# Mutating a minibinder against a DUF3768 domain-containing protein

The target is a DUF3768 domain-containing protein from Sphingomonadales.

Target sequence: MLTEPIARAEQIAKLNDRARSGFDPSARIMFTRGCLDAFCSGDTQSGLVAQAELIKTMRRHSFEEDAYGERDFGAFTFRGEKVFFKVEYYDLNLEYGSEDPADASITARVVTIMLASEY

Starting binder: MSLMEEIYKKLKNEVKKAGNEEFLKKVREEHNEFKKEYRKVMSKFAKALDDEDIPKKELKKETKYYVKKIMKLEKNYVKKMQKLAEEFRESQ

A model of the two together, with the target as the first chain:
């Protein structure tokens, strides 16, 4: 039976969707130094605008239908540069990996936006 | 790493080396609250940018609003972390 592994992956994917889409209050969105240097090195306002636009673009990202996918990684083009995002699963103190990514009560999600060249 | 993350890491490590679990909890909670509020504001900003029907004049106004809000959050965080650092060092 494939229902249990598929159900777990989709359960994790739905939590990742919430983190990416802004519906998980415990989630964090991080930008790598390289990503900030590439898009946010101008004045303060233009840097914050770029960050908000990166978040918007990440939220618009469409995943292919995939029964085994956790929707924890994606790629898009932003201002001519290839950008990746990934969701990582930590304990609530952000010190170790989560013991169960499907359990939101013990998991802190960190969504990292980075240049493809940094991956 | 952002300036806020550098401030957090430095103070967290200092408190952790001292073994002061009560202050370590305070430092973590303050940082988590900042990240939570930062994310809320940036999320709303991203949504405003995604509104295809918003007039450009209104979008410019909202952009200034969200930028100011983030800058205020960052300024308040720095002040709170400085106060926590002072309280910790006085408690030693």
């Amino acid at each position: 039976m494939l229902t249990e592994p598929i159900a777990r992956a989709e359960q994790i994917a739905k939590l990742n969707d919430r983190a990416r889409s802004g519906f998980d209050p415990s989630a964090r969105i991080m930008f790598t130094r390289g990503c900030l240097d590439a898009f946010c090195s101008g004045d303060t306002q233009s840097g914050l605008v770029a960050q908000a636009e990166l978040i918007k673009t990440m939220r618009r990202h469409s995943f292919e239908e995939d029964a085994y996918g956790e929707r924890d990684f994606g790629a898009f083009t932003f201002r001519g540069e290839k950008v990746f995002f990934k969701v990582e699963y930590y304990d609530l103190n952000l010190e170790y990996g989560s013991e169960d990514p499907a359990d939101a009560s013990i998991t802190a999600r960190v969504v990292t936006i980075m240049l493809a060249s940094e991956y | 790493m952002s300036l806020m993350e550098e401030i957090y890491k430095k103070l967290k490590n200092e408190v952790k080396k001292a073994g002061n679990e009560e202050f370590l909890k305070k430092v973590r909670e303050e940082h988590n609250e900042f990240k939570k509020e930062y994310r809320k504001v940036m999320s709303k900003f991203a949504k405003a940018l995604d509104d295809e029907d918003i007039p450009k004049k209104e979008l410019k106004k909202e952009t200034k609003y969200y930028v100011k809000k983030i800058m205020k959050l960052e300024k308040n965080y720095v002040k709170k972390m400085q106060k926590l650092a002072e309280e910790f060092r006085e408690s030693q």

All structures and binding changes described here are computed predictions, not experimental observations.

## I70S

Suppose I70S were present. Would this design become a poorer binder?

Prediction: Yes, a poorer one. In the parent, I70 on helix 3 rests against target L48. The variant cannot be placed reliably on the target, perhaps because small, polar serine is a poor partner for leucine. The starting design remains the parent.

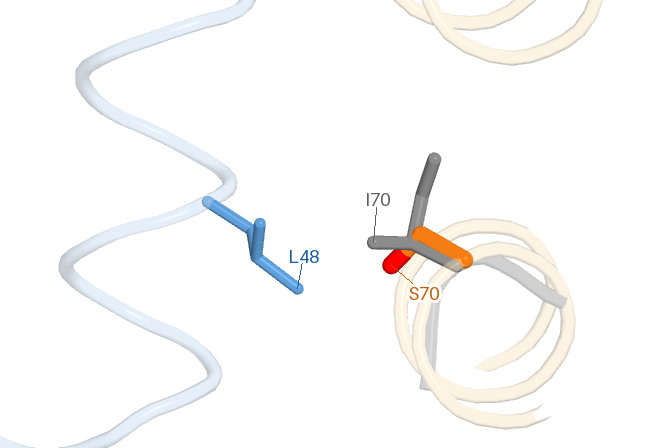
I70S overlaid on the parent's pose near target L48, with the old side chain gray, the new one orange and target residues blue. Throughout, dashed lines are the polar contacts of just the one model drawn; a bond that most other predictions lack is treated as absent in the text.

## K47M

After K47M, does the binder hold the target more or less avidly?

Prediction: Far more avidly, it seems. K47 on helix 2 has no steady partner, whereas methionine lies against target G22 and F23. Its flexible, nonpolar chain probably suits the aromatic ring.

Elsewhere, binder R39 gains contact with target I29, and binder D50 a salt bridge to target R59. Hydrogen bonds from binder N32 and S43 to target R28 and R59, respectively, disappear. K47M is carried forward.

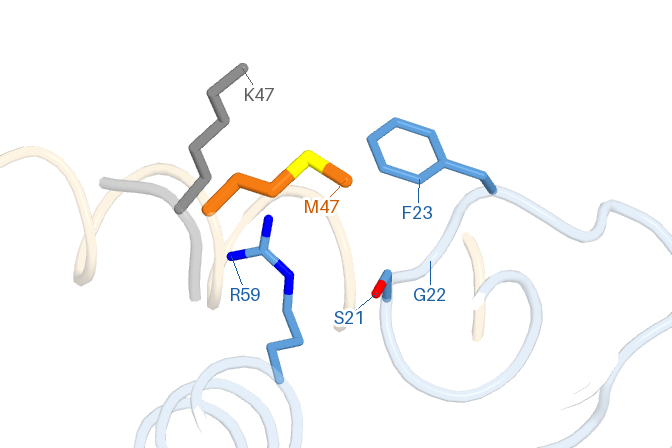
K47M beside target S21, G22, F23 and R59.

## E6I

Is E6I worth making in the binder?

Prediction: Probably not; binding is expected to fall. In the current parent, E6 on helix 1 forms a salt bridge with target R33. Isoleucine cannot pair with that charge and finds no lasting contact. New packing of binder F45 and T63 against target L48 and Q45 apparently does not compensate.

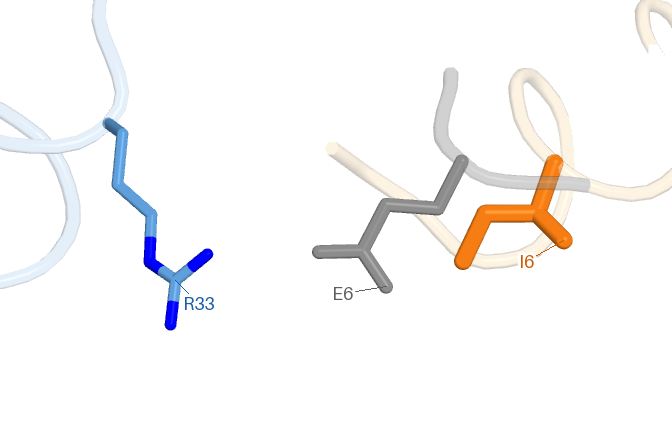
E6I with target R33.

## R28Y

Suppose the binder carried R28Y. Would it bind more poorly?

Prediction: Yes, much more poorly. Binder R28 on helix 2 pairs with the negative charge of target E95. Tyrosine cannot form that salt bridge, which may contribute, but the variant has no trustworthy bound arrangement to inspect.

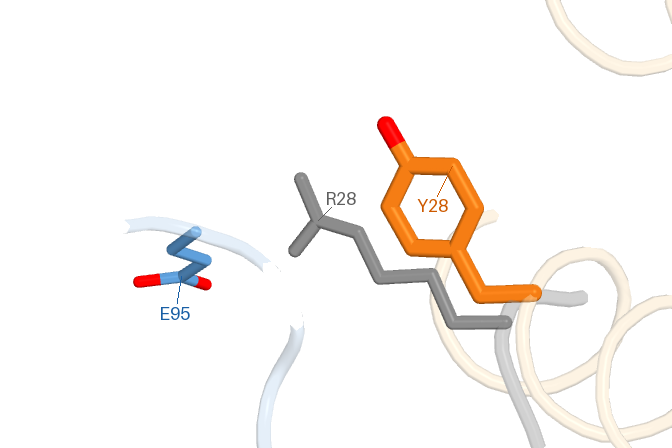
Binder R28Y with target E95.

## R28N

After R28N, does the binder bind more or less avidly?

Prediction: Much less avidly, it seems. Asparagine is polar, but lacks the reach and charge that arginine offers target E95. Again the binder's placement is uncertain, so the lost salt bridge is only a possible cause.

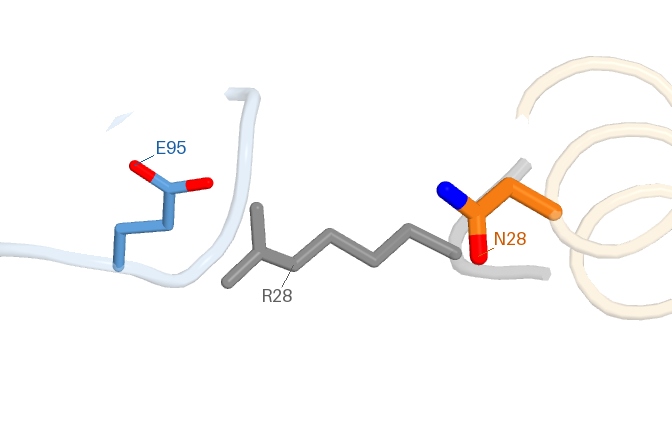
Binder R28N with target E95.

## E74Q

Consider E74Q for the binder. Is it worth it?

Prediction: Probably, yes. A large gain in binding is expected. E74 on helix 3 makes no steady target contact, and glutamine only grazes target L48. Removing a negative charge near that nonpolar residue may help, though the contacts do not explain so large a gain. E74Q joins K47M in the parent.

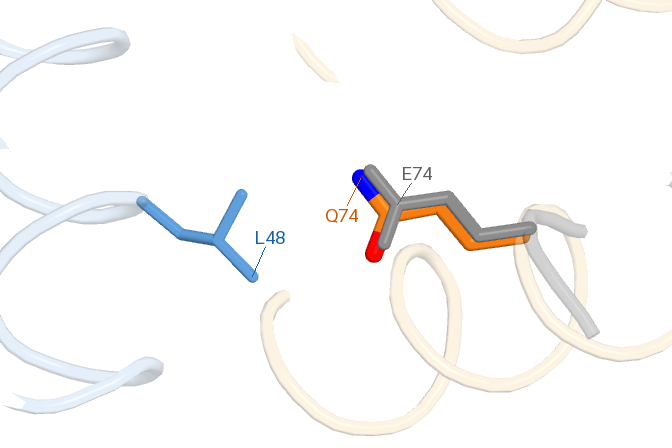
E74Q near target L48.

## Y38N

Suppose Y38N were introduced. Would the result be a poorer binder?

Prediction: Yes, a poorer one. Y38 on helix 2 hydrogen-bonds to target Q51, while asparagine, presumably too short, keeps no steady contact. Binder K35 also loses its hydrogen bond to the backbone of target I29, although binder D50 gains packing against target R60.

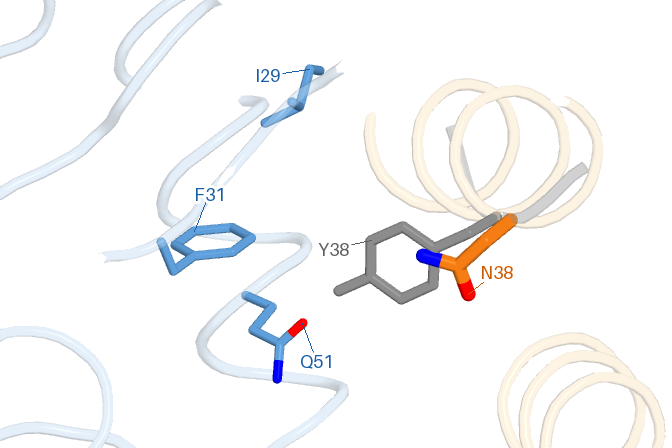
Y38N with target I29, F31 and Q51.

## F45R

With F45R, is the target bound more or less avidly?

Prediction: Far less avidly, it seems. The ring of F45 on helix 2 covers target V49 and A52. With arginine, no convincing complex emerges, plausibly because this nonpolar patch is a costly place to bury a charge.

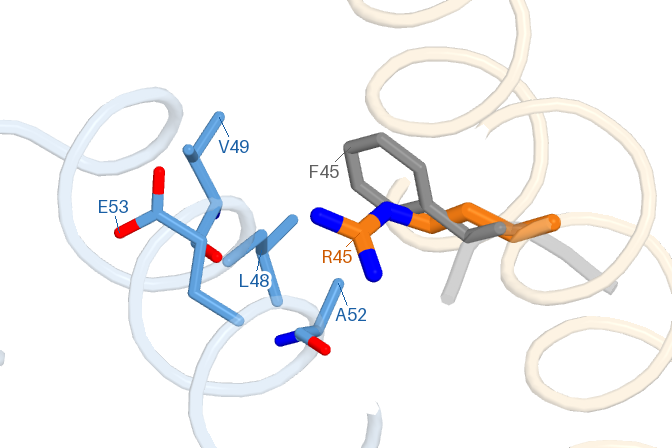
F45R overlaid on the parent's pose, with target L48, V49, A52 and E53.

## K36W

Would K36W be worth adding to the binder?

Prediction: Probably not; weaker binding is expected. K36 on helix 2 lies against target R28, while tryptophan meets target F23, D24 and P25. Binder R39 and S43 gain contacts with target G22, but binder E6 loses target R33, and binder K35 loses target R28 and I29. The bulky ring may draw the binder toward one loop at the expense of other contacts.

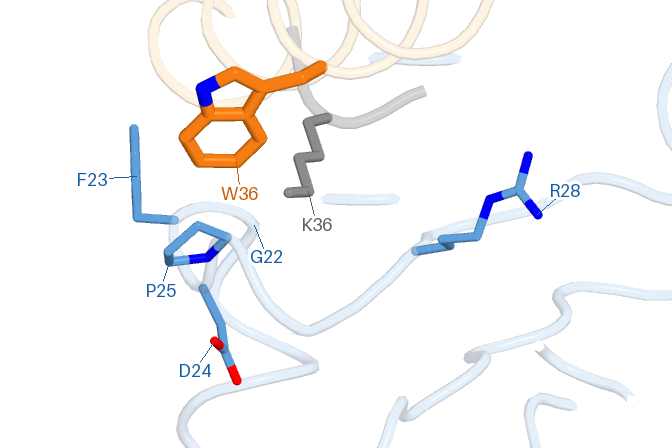
K36W with target G22, F23, D24, P25 and R28.

## F45K

Suppose F45K were present. Would binding suffer?

Prediction: Yes, greatly. Lysine replaces the ring that covers target V49 and A52, and the variant finds no dependable placement. Both positively charged replacements fare alike, suggesting that this patch needs a nonpolar partner.

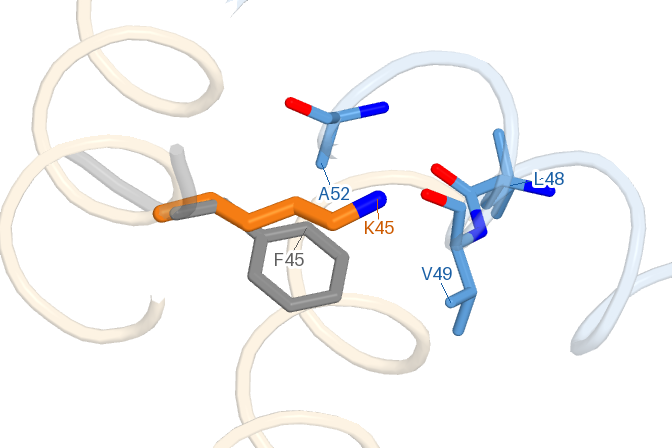
F45K overlaid on the parent's pose, with target L48, V49 and A52.

## Y38R

After Y38R, does the binder engage the target more or less avidly?

Prediction: Less avidly, it seems. Arginine keeps tyrosine's hydrogen bond to target Q51, so that bond alone appears insufficient, and the ring's shape or neutrality may matter.

Other contacts shift too. Binder M42 trades target I55 for L48, and binder F45 and T63 gain target L48 and Q45. Binder E6 loses its salt bridge to target R33, and binder K35 its hydrogen bond to target I29.

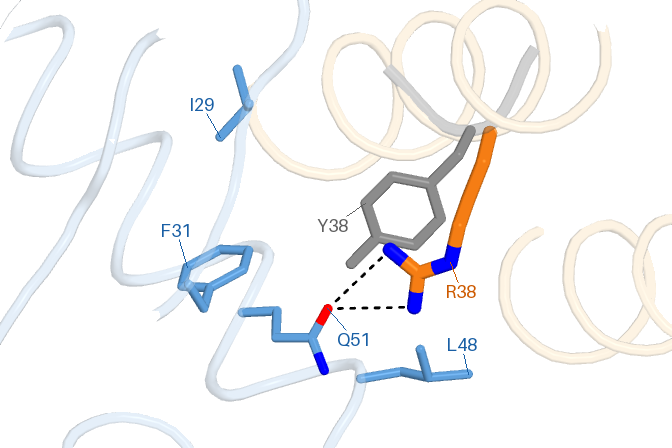
Y38R with target I29, F31, L48 and Q51.

## K35S

What about K35S? Is it worth making?

Prediction: Probably, yes. A gain in binding is expected. K35 on helix 2 touches target R28 and hydrogen-bonds to the backbone of target I29. Serine keeps only the first contact, so removing a positive charge beside the target's arginine may outweigh the lost bond. The parent now carries K35S, K47M and E74Q.

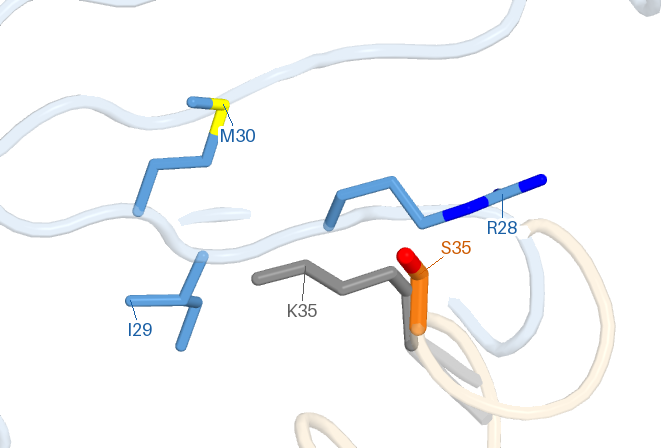
K35S with target R28, I29 and M30.

## R39M

Suppose the design had R39M. Would it be a poorer binder?

Prediction: No, about as good as before. R39 on helix 2 hydrogen-bonds to the backbone of target P25 and A27, and lies along both as well as target R28 and I29. Methionine gives up the bonds and the P25 contact. New packing of binder K36 on target S26 and binder Y38 on target I29 may offset this. The parent keeps R39.

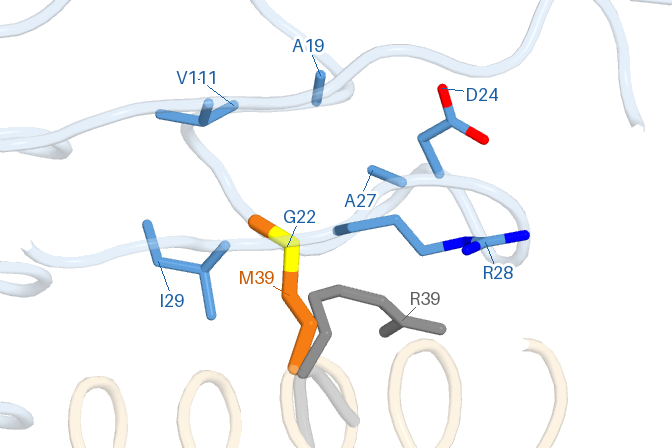
R39M among target residues including A27, R28 and I29.

## E6N

After E6N, is binding more or less avid?

Prediction: Apparently neither; binding looks unchanged. The salt bridge to target R33 gives way to a glancing contact, so it seems dispensable. The earlier loss with isoleucine may reflect a preference for polar residues here, though that variant has a different parent. E6 stays.

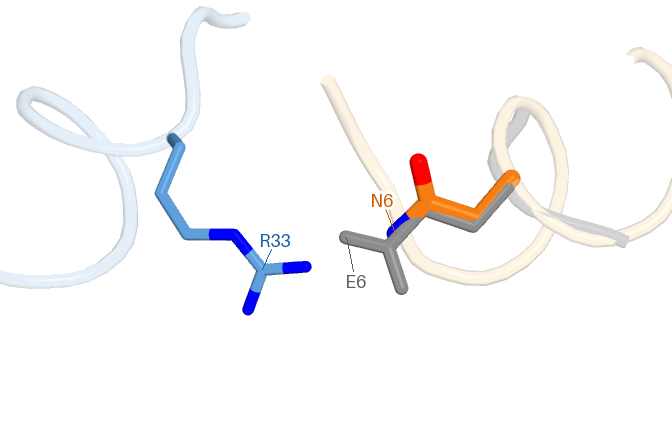
E6N with target R33.

## R28F

Consider R28F in the binder. Is it worthwhile?

Prediction: Not for binding; no change is expected. Phenylalanine leaves target E95 and settles against target N93 and L94, so packing can apparently replace the salt bridge. The contacts do not explain why the similar tyrosine fares so much worse, and the parent has since gained E74Q and K35S. Binder R28 stays.

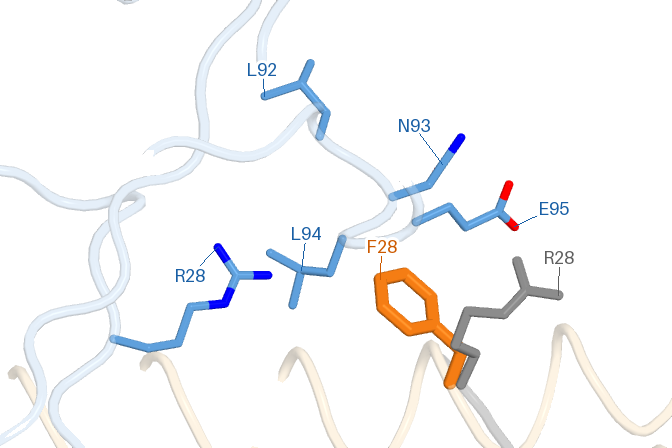
Binder R28F with target R28, L92, N93, L94 and E95.

## E52D

Suppose E52D were present. Would the binder be any poorer?

Prediction: No, about as good as before. E52, in a binder loop, forms a salt bridge with target R60. Aspartate is one carbon shorter but preserves both the charge and the bridge. The parent is unchanged.

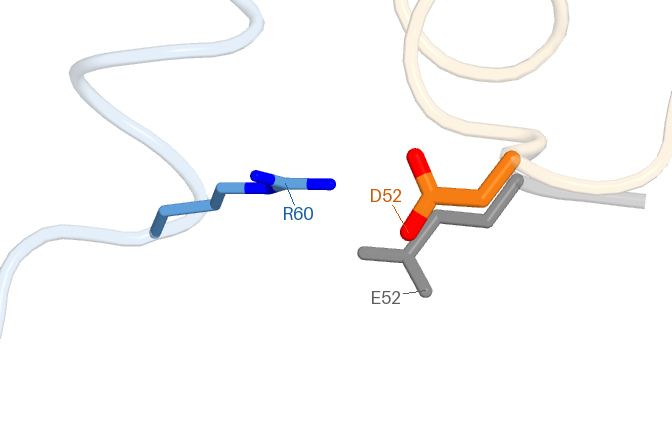
E52D with target R60.

## A46R

With A46R, does the binder hold on more or less avidly?

Prediction: Much less avidly, it seems. A46 on helix 2 nestles against target I55 and K56. The variant has no well-defined bound position. Arginine probably crowds this close fit and brings a positive charge near target K56 and R59.

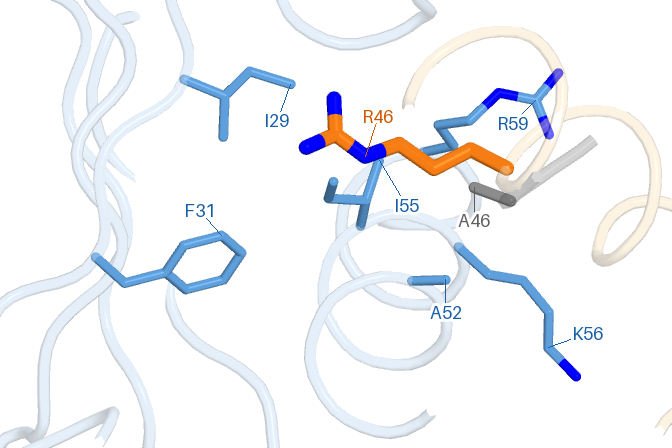
A46R overlaid on the parent's pose, with target residues including I55, K56 and R59.

## R39A

Is R39A a mutation worth making?

Prediction: Not for binding, which is expected to hold steady. Alanine still touches target R28 and I29 but loses arginine's contacts with target P25 and A27. Binder N32 also loses a hydrogen bond to target R28, which this parent has regained. As with methionine, arginine's backbone bonds seem to offer little net benefit. R39 stays.

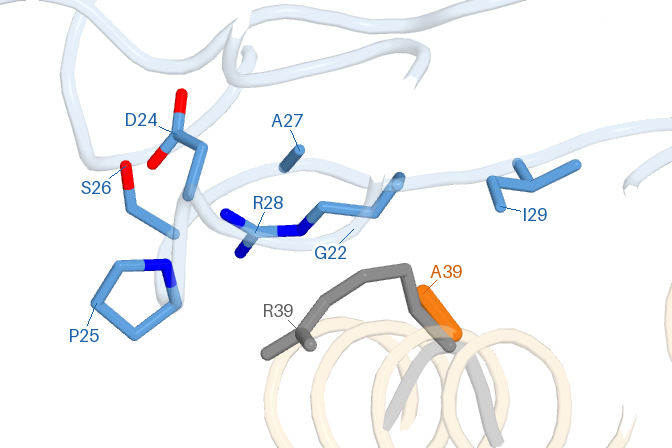
R39A among target residues including P25, A27, R28 and I29.

## E52K

After E52K, does the binder bind the target more or less avidly?

Prediction: Apparently neither; binding looks the same. The salt bridge to target R60 is replaced by two neighboring positive charges. A flexible loop and surrounding water may soften both attraction and repulsion. The mutation is not kept.

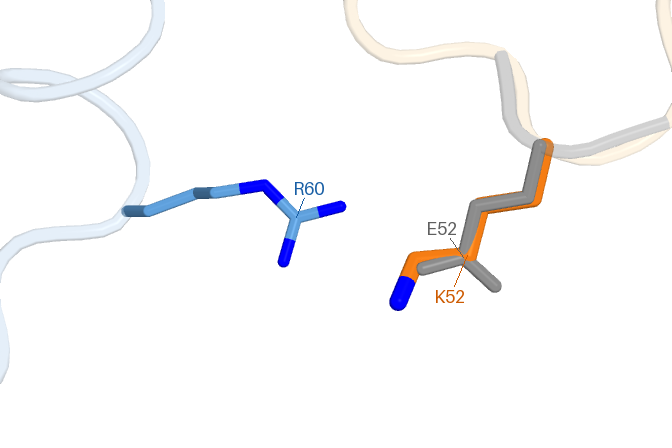
E52K with target R60.

## K35S, K47M and E74Q together

The best design carries these three mutations and is predicted to bind far better than the starting binder, with a confidently modelled interface.

Final binder: MSLMEEIYKKLKNEVKKAGNEEFLKKVREEHNEFSKEYRKVMSKFAMALDDEDIPKKELKKETKYYVKKIMKLQKNYVKKMQKLAEEFRESQ

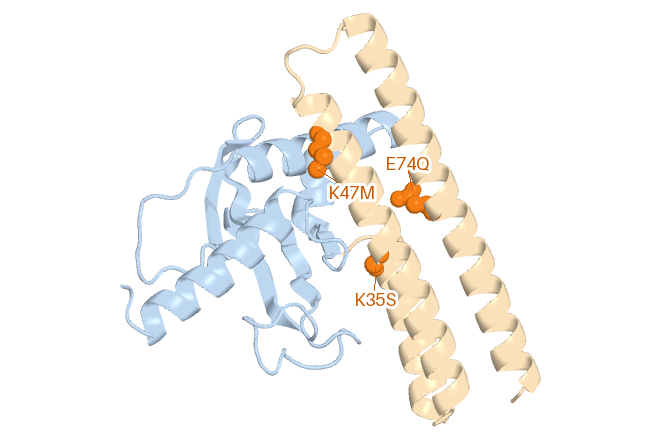
The final complex, with the target pale blue, the binder pale orange and the side chains of K35S, K47M and E74Q as orange spheres.

## What this target wants from a binder

The predictions favor a nonpolar face against the target helix that includes L48, V49, A52 and I55. On the binder, that means a large hydrophobic residue like F45, a small one like A46, and an aliphatic one like I70, with Y38 reaching target Q51. Binder M42, L49 and V67 also line this face, and binder D50 pairs with target R59 and R60, but these four are untested.

The predicted gains all come from replacing charged binder residues with neutral ones: M47 against target G22 and F23, S35 beside target R28, and Q74 near target L48.

Binder positions 39 and 52 tolerate the replacements tried, and position 6 appears to prefer a polar residue. Binder position 28 accepts arginine or, in the final background, phenylalanine.

In the binder, the predictions argue against positive charge at 45, arginine at 46, tyrosine or asparagine at 28, serine at 70, asparagine or arginine at 38, tryptophan at 36 and isoleucine at 6.